Minibinder edits against the MazG catalytic core domain

The starting design was a 75-residue minibinder that laid its second and third helices against the target, the NTP pyrophosphohydrolase MazG putative catalytic core domain-containing protein from Eubacteriales. All structures here were computer models, and the binding outcomes were predicted from them, not measured.

Target sequence: MGMTFQEAIQLYRDIYHRFEKVEGKPWGINGAMIELTKQMGDLSKCIMLQENYYSYQGKKPENLKENIGNELADILGQLIRIADCYGIDLEEAHKAARADEDMDLKRRGV

Starting binder sequence: SKSPDELEKEVEEALEELKELVKEKGKEDKFAGFIAAVELLLEVVREGKEDGPDVARDALSSQLEDINEFIAALR

Predicted starting complex, target first:
């Protein structure tokens, strides 16, 4: 039995509200964007290590797959936080975007 | 200790050094994603650092460390 998309959204929403209580002030949209762009850099670094674009101390770190997974999960969390700032139902936005793409692809014969 | 403004300037300077070294080594396409993320971070920090100075400071410090690691690796 897997987690639904709405359950995943609510799971992270609970987590970031609890972080806001510990940290005092909500980040708002600007803080969320700052963290998202930093997390994009973190993901890029992990991918560059995985692809051998540079060496870290002459060797490849262990746990790169886990680290990439963690960065992807963190980015998803920031997308959820940003959607919440604007009252966007992210599941419905995803469905709408994919429906448009599906229609276009079917018109093209695939 | 360091302010978001001081860190922003340090990141800008380190990023310019990284970009020159990446160009010198012919690795623009391999570093392009990271460089783009840092450039976007700098733009977003300029808009948001007064609202979230701790988040800005932490993000800038983290990226500065990564930039310096890349510079060291390319030398």
């Amino acid at each position: 039995m897997g987690m639904t998309f709405q359950e995943a959204i609510q799971l992270y929403r609970d987590i970031y509200h609890r972080f806001e209580k510990v940290e005092g002030k909500p980040w708002g949209i600007n803080g969320a964007m700052i963290e998202l762009t930093k997390q994009m850099g973190d993901l890029s670094k992990c991918i560059m290590l995985q692809e051998n674009y540079y060496s870290y101390q002459g060797k490849k770190p262990e746990n790169l797959k886990e680290n990439i997974g963690n960065e992807l999960a963190d980015i998803l969390g920031q997308l959820i936080r940003i959607a919440d700032c604007y009252g966007i139902d992210l599941e419905e936005a995803h469905k709408a975007a994919r429906a448009d793409e599906d229609m276009d692809l079917k018109r093209r014969g695939v | 200790s360091k302010s978001p403004d001081e860190l922003e300037k340090e990141v800008e300077e380190a990023l310019e050094e990284l970009k020159e070294l990446v160009k010198e080594k012919g690795k623009e396409d391999k570093f392009a994603g990271f460089i783009a993320a840092v450039e976007l971070l700098l733009e977003v920090v300029r808009e948001g650092k007064e609202d979230g100075p701790d988040v800005a400071r932490d993000a800038l410090s983290s990226q500065l460390e990564d930039i310096n690691e890349f510079i060291a690796a390319l030398r």

Binder helix 2 ran along the target's helical stretch from N30 to M48, meeting it mostly with nonpolar side chains. Helix 3 contributed V55 near target W27 and I34, then a more polar set of contacts around target K38, D42 and K45, and finally reached the loop bearing target Y54 and Y56. Each round made one edit to the best binder so far, called the incumbent.

Round 1. A59E, in helix 3, made a poorer predicted binder and was dropped. The alanine had rested on target K38, whereas glutamate also reached target I34 and E35. Placing one negative charge beside another probably cost more than was recovered by new polar contacts from binder S62 and D66 to target K38.

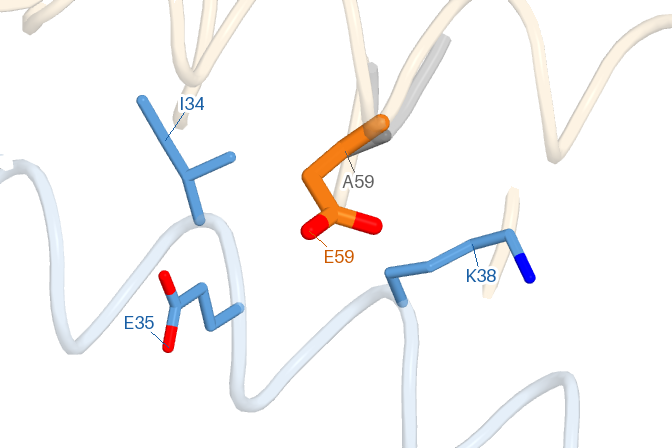
A59E beside target I34, E35 and K38, with the old side chain gray, the new one orange and target residues blue. These views use one predicted model apiece and draw its polar contacts as dashes; the text counts only contacts that most of the models share.

Round 2. With V44A, in helix 2, predicted binding was stronger, and this design became the incumbent. Alanine kept both of valine's partners, target M33 and I34. Binder V55 gained contact with target G31, while binder L41 lost target T37. The smaller side chain may have let the helices settle more comfortably against the target.

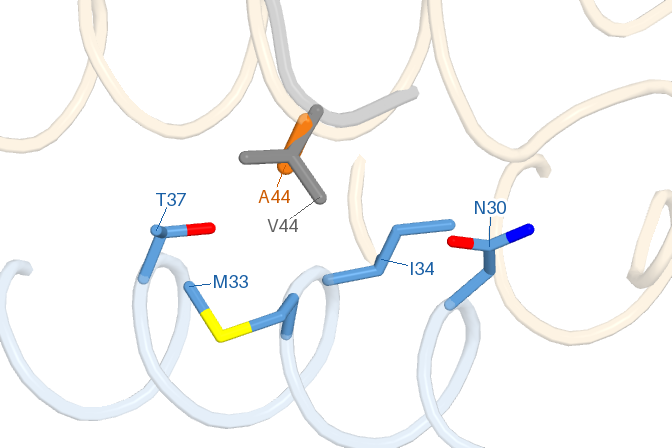
V44A with target N30, M33, I34 and T37.

Round 3. E69F, in helix 3, was inferior by the score and was not kept. Glutamate had formed a salt bridge with target K45 and a hydrogen bond to target Y54. Phenylalanine lay against both, and against target Y56, but could make neither bond. Aromatic packing was apparently an inadequate substitute.

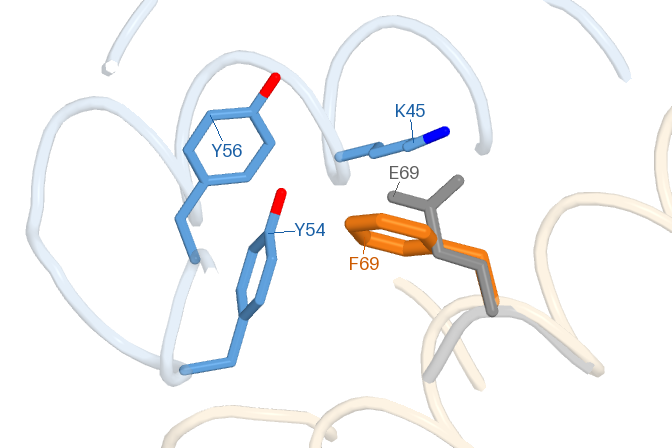
E69F with target K45, Y54 and Y56.

Round 4. A59N left predicted binding about the same, so alanine stayed. Asparagine reached target I34, E35 and K38, as glutamate had, and binder S62 and D66 again engaged target K38, now joined by binder L41. A similar reach without the penalty suggested that charge had been the trouble in round 1.

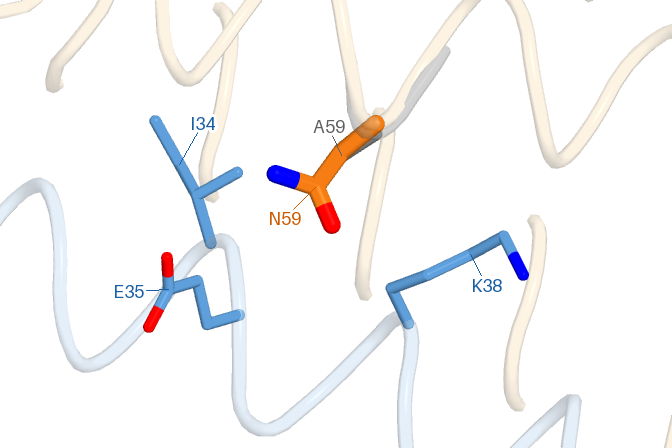
A59N with target I34, E35 and K38.

Round 5. The predicted effect of A37S, in helix 2, was neutral, and the incumbent stood. Serine sat against target M40 just as alanine had, and farther away binder A73 regained contact with target Y54. There seemed to be room for a hydroxyl, though it found no hydrogen-bond partner on the target.

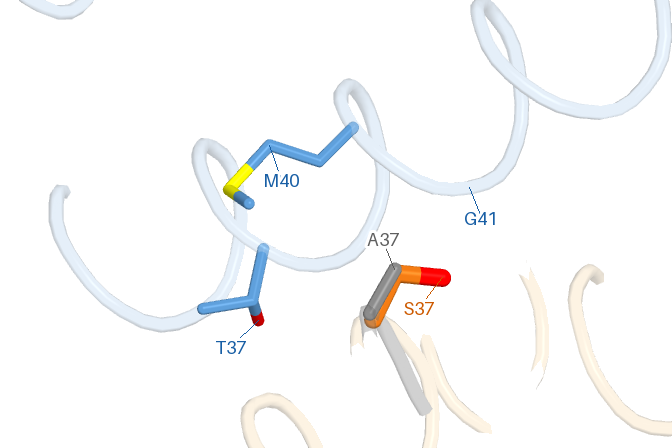
A37S with target T37, M40 and G41.

Round 6. F31K, in helix 2, made the modelled interaction far weaker and was discarded. Lysine still touched target M48 and added a hydrogen bond to the backbone of target Y53. Phenylalanine rings pack well against methionine, and a thin, charged chain probably could not replace that broad nonpolar face.

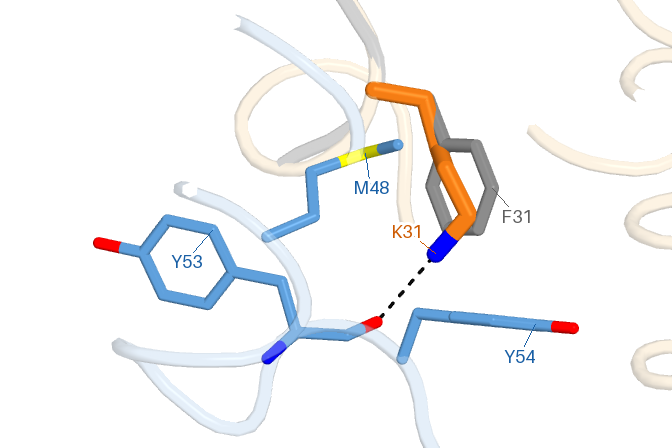
F31K with target M48, Y53 and Y54.

Round 7. A44G produced a far poorer predicted binder, and alanine was retained. Without the methyl group, the position lost target M33 and only grazed target I34. Glycine likely left a gap in the nonpolar packing, and its flexibility may also have destabilized helix 2.

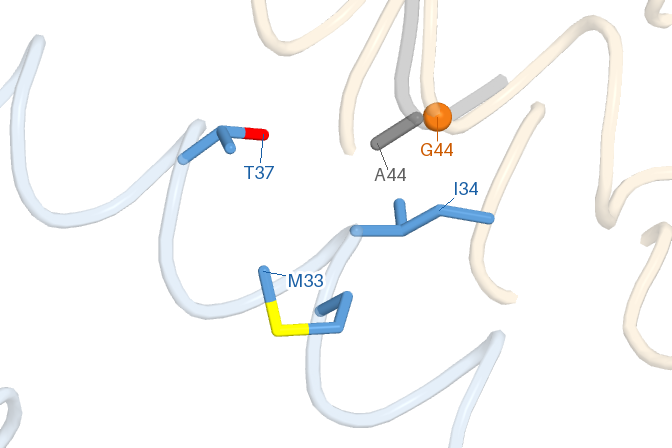
A44G with target M33, I34 and T37.

Round 8. For A44F the predicted effect was negative, leaving the incumbent in place. The ring touched target M33 but gave up target I34. Some contacts appeared elsewhere, but binder F34 lost its backbone hydrogen bond to target S44, and binder V55 lost target G31. The bulk seemed to shift the binder, consistent with a space best filled by one methyl group.

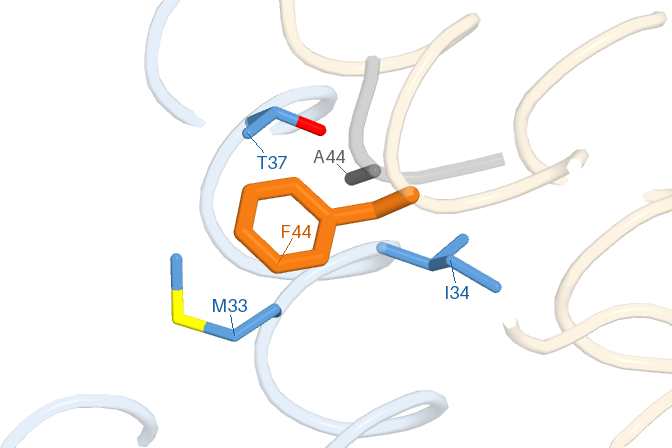
A44F with target M33, I34 and T37.

Round 9. Predicted binding was weaker after K30A, in helix 2, so lysine stayed. Both residues contacted target Y53, although with alanine binder V55 slipped away from target G31. Lysine's long hydrocarbon stem may have covered the tyrosine ring more fully.

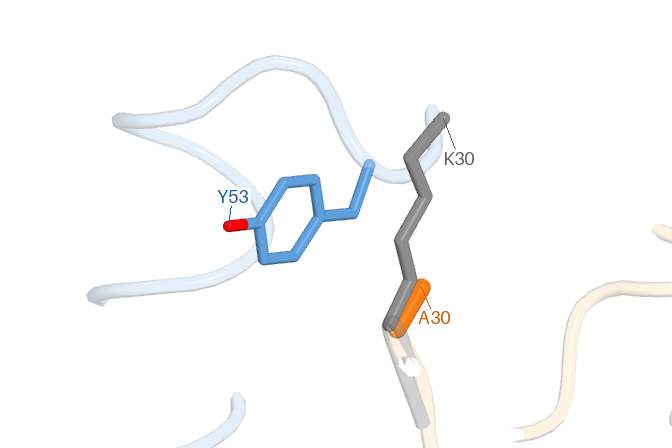
K30A with target Y53.

Round 10. G52N, in the loop between helices 2 and 3, gave a better predicted binder that took over as the incumbent. Glycine had made no lasting contact, whereas asparagine lay against target G31. Next door, binder D51 exchanged its hydrogen bond to target N30 for a backbone hydrogen bond to target K25. The added contact, the adjusted loop or both could have helped.

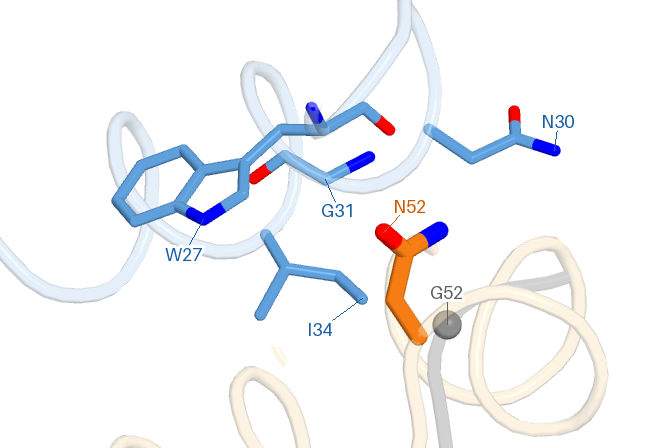
G52N with target W27, N30, G31 and I34.

Round 11. The modelled interaction got stronger with Q63H, in helix 3, and the edit was carried forward. In the incumbent, glutamine only brushed target K38 and G41. Histidine packed against both and against target D42, and hydrogen-bonded to the backbone of target K38. Its flat, polar ring probably suited the shallow surface at the glycine.

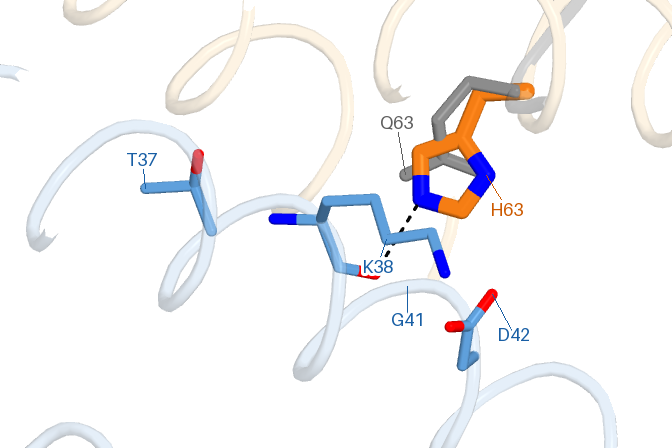
Q63H with target T37, K38, G41 and D42.

Round 12. F31L was an inferior design by the score and was set aside. Leucine preserved the contact with target M48, and binder E47 gained a backbone hydrogen bond to target N30. Together with round 6, this suggested that nonpolar character helped at this position but that the larger aromatic ring fitted best.

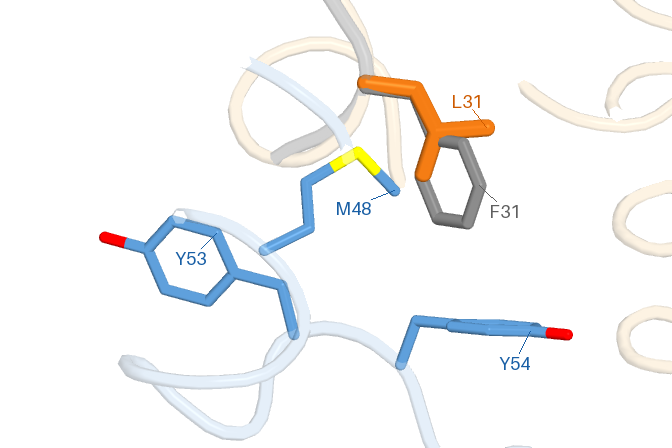
F31L with target M48, Y53 and Y54.

Round 13. D51E, at the end of helix 2, made little difference to predicted binding and was not adopted. Glutamate kept the backbone hydrogen bond to target K25 and added a hydrogen bond to target N30, while binder N52 bonded to the backbone of target W27. At the edge of the site, such bonds may merely have replaced bonds to water.

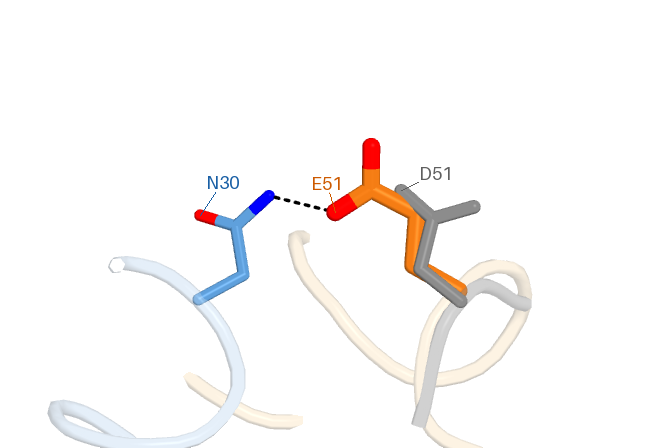
D51E with target N30.

Round 14. G33S, in helix 2, was level with the incumbent by the score, and glycine remained. Serine turned a glancing contact with target S44 into a hydrogen bond. That bond may only have repaid the cost of stripping water from two hydroxyls.

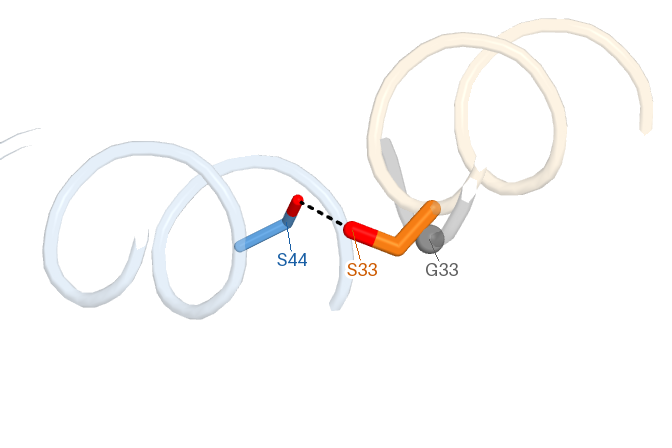
G33S with target S44.

Round 15. A37E had a strongly negative predicted effect and was rejected. Glutamate extended beyond target M40 to G41 and hydrogen-bonded to that glycine's backbone. Despite some new packing elsewhere, binder F34 lost target G41 and its backbone bond to target S44, and binder L40 lost target T37. A long, charged side chain apparently crowded a spot where alanine and serine both fitted.

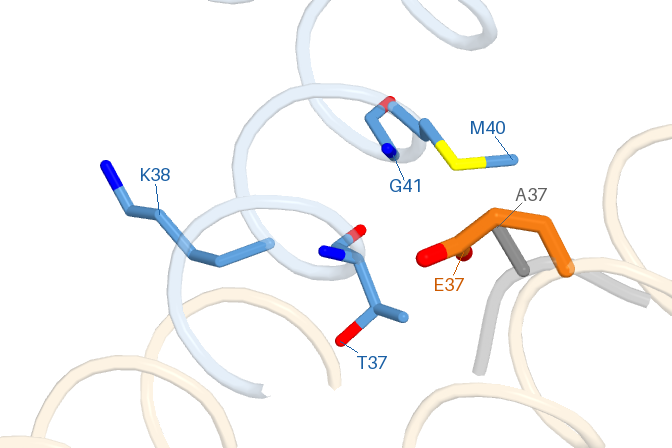
A37E with target T37, K38, M40 and G41.

Round 16. With R46K, in helix 2, the modelled interaction was essentially unchanged, and arginine was kept. Neither side chain made steady contact with the target, and both were positively charged. A new backbone hydrogen bond from binder E47 to target N30 brought no evident benefit.

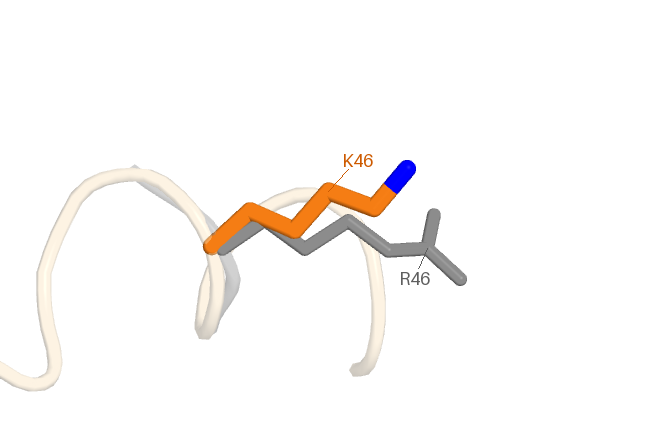
R46K, with no target residue close enough to be drawn.

Round 17. E47I, in helix 2, was neither a better nor a poorer predicted binder, so the incumbent held. Glutamate and isoleucine each just skimmed target N30. So faint a contact probably left the interface indifferent to the swap from charged to nonpolar.

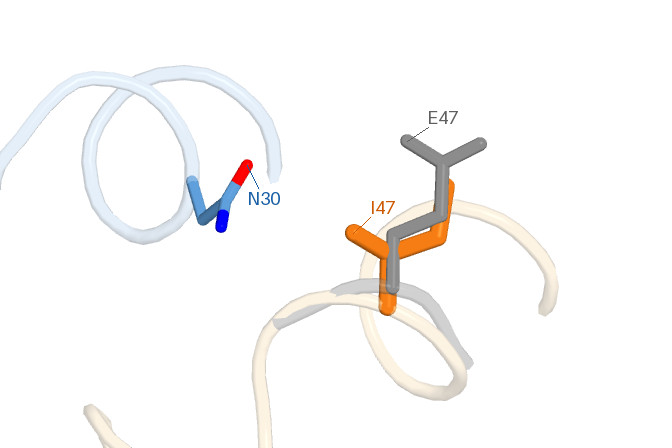
E47I with target N30.

Round 18. L40I, in helix 2, weakened predicted binding and was not taken up. Both isomers packed against target T37, so the contacts did not explain the difference. Isoleucine branches closer to the backbone, which may have suited the helix or the local fit less well.

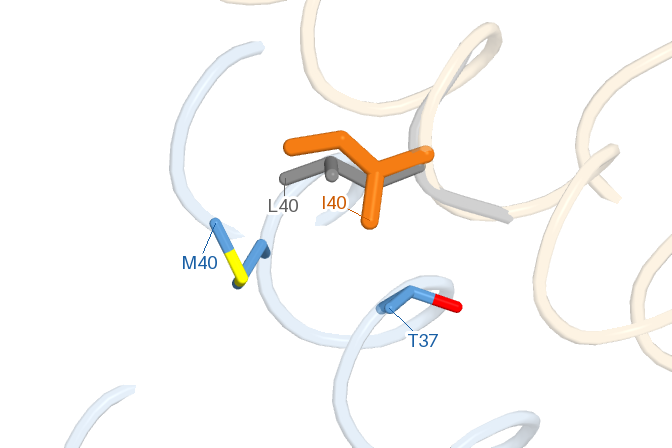
L40I with target T37 and M40.

Round 19. E69R came out inferior by the score, and glutamate stayed. Arginine lost the salt bridge to target K45 and placed a like charge near it instead. The hydrogen bond to target Y54 and the packing on target Y54 and Y56 also disappeared. As in round 3, the acid's polar bonds appeared to matter.

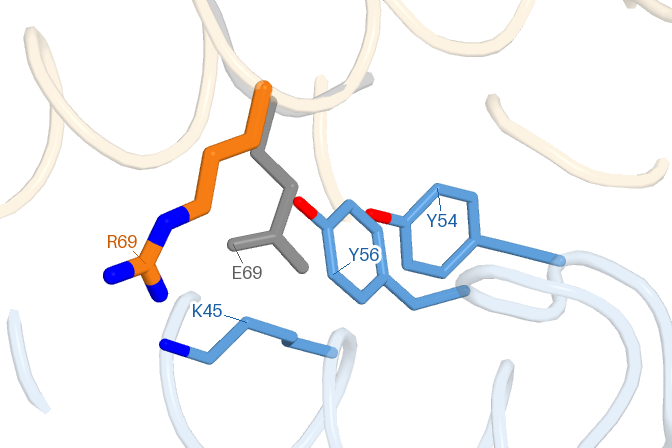
E69R with target K45, Y54 and Y56.

The best design overall was the incumbent from round 11, carrying V44A, G52N and Q63H. It was a far better predicted binder than the start, and its interface was modelled with confidence.

Final binder sequence: SKSPDELEKEVEEALEELKELVKEKGKEDKFAGFIAAVELLLEAVREGKEDNPDVARDALSSHLEDINEFIAALR

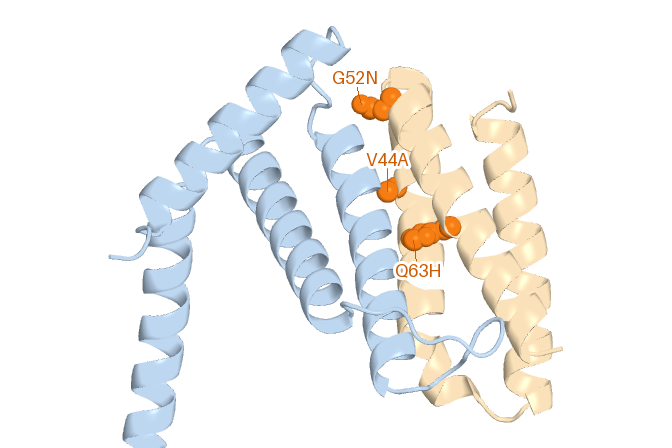
The whole final complex, with the target pale blue, the binder pale orange and side chains that differ from the start as orange spheres.

The predictions favored a closely fitted nonpolar face on binder helix 2: an aromatic ring at 31 against target M48, a small residue at 37 against target M40, leucine at 40 against target T37, and alanine at 44 against target M33 and I34. Lysine was preferred to alanine at binder position 30, beside target Y53. Binder F34, L41, V45, V55, D66 and F70 also held the interface but were never varied.

Beyond that face, the models favored asparagine at binder position 52 against target G31, histidine at 63 against target K38, G41 and D42, and glutamate at 69 to pair with target K45 and Y54. They disfavored lysine or leucine at binder position 31, glutamate at 37 or 59, isoleucine at 40, glycine or a bulky ring at 44, and loss of the acid at 69. Binder positions 33, 46, 47 and 51 tolerated the edits tried, and an extra hydrogen bond alone was no guarantee of stronger predicted binding.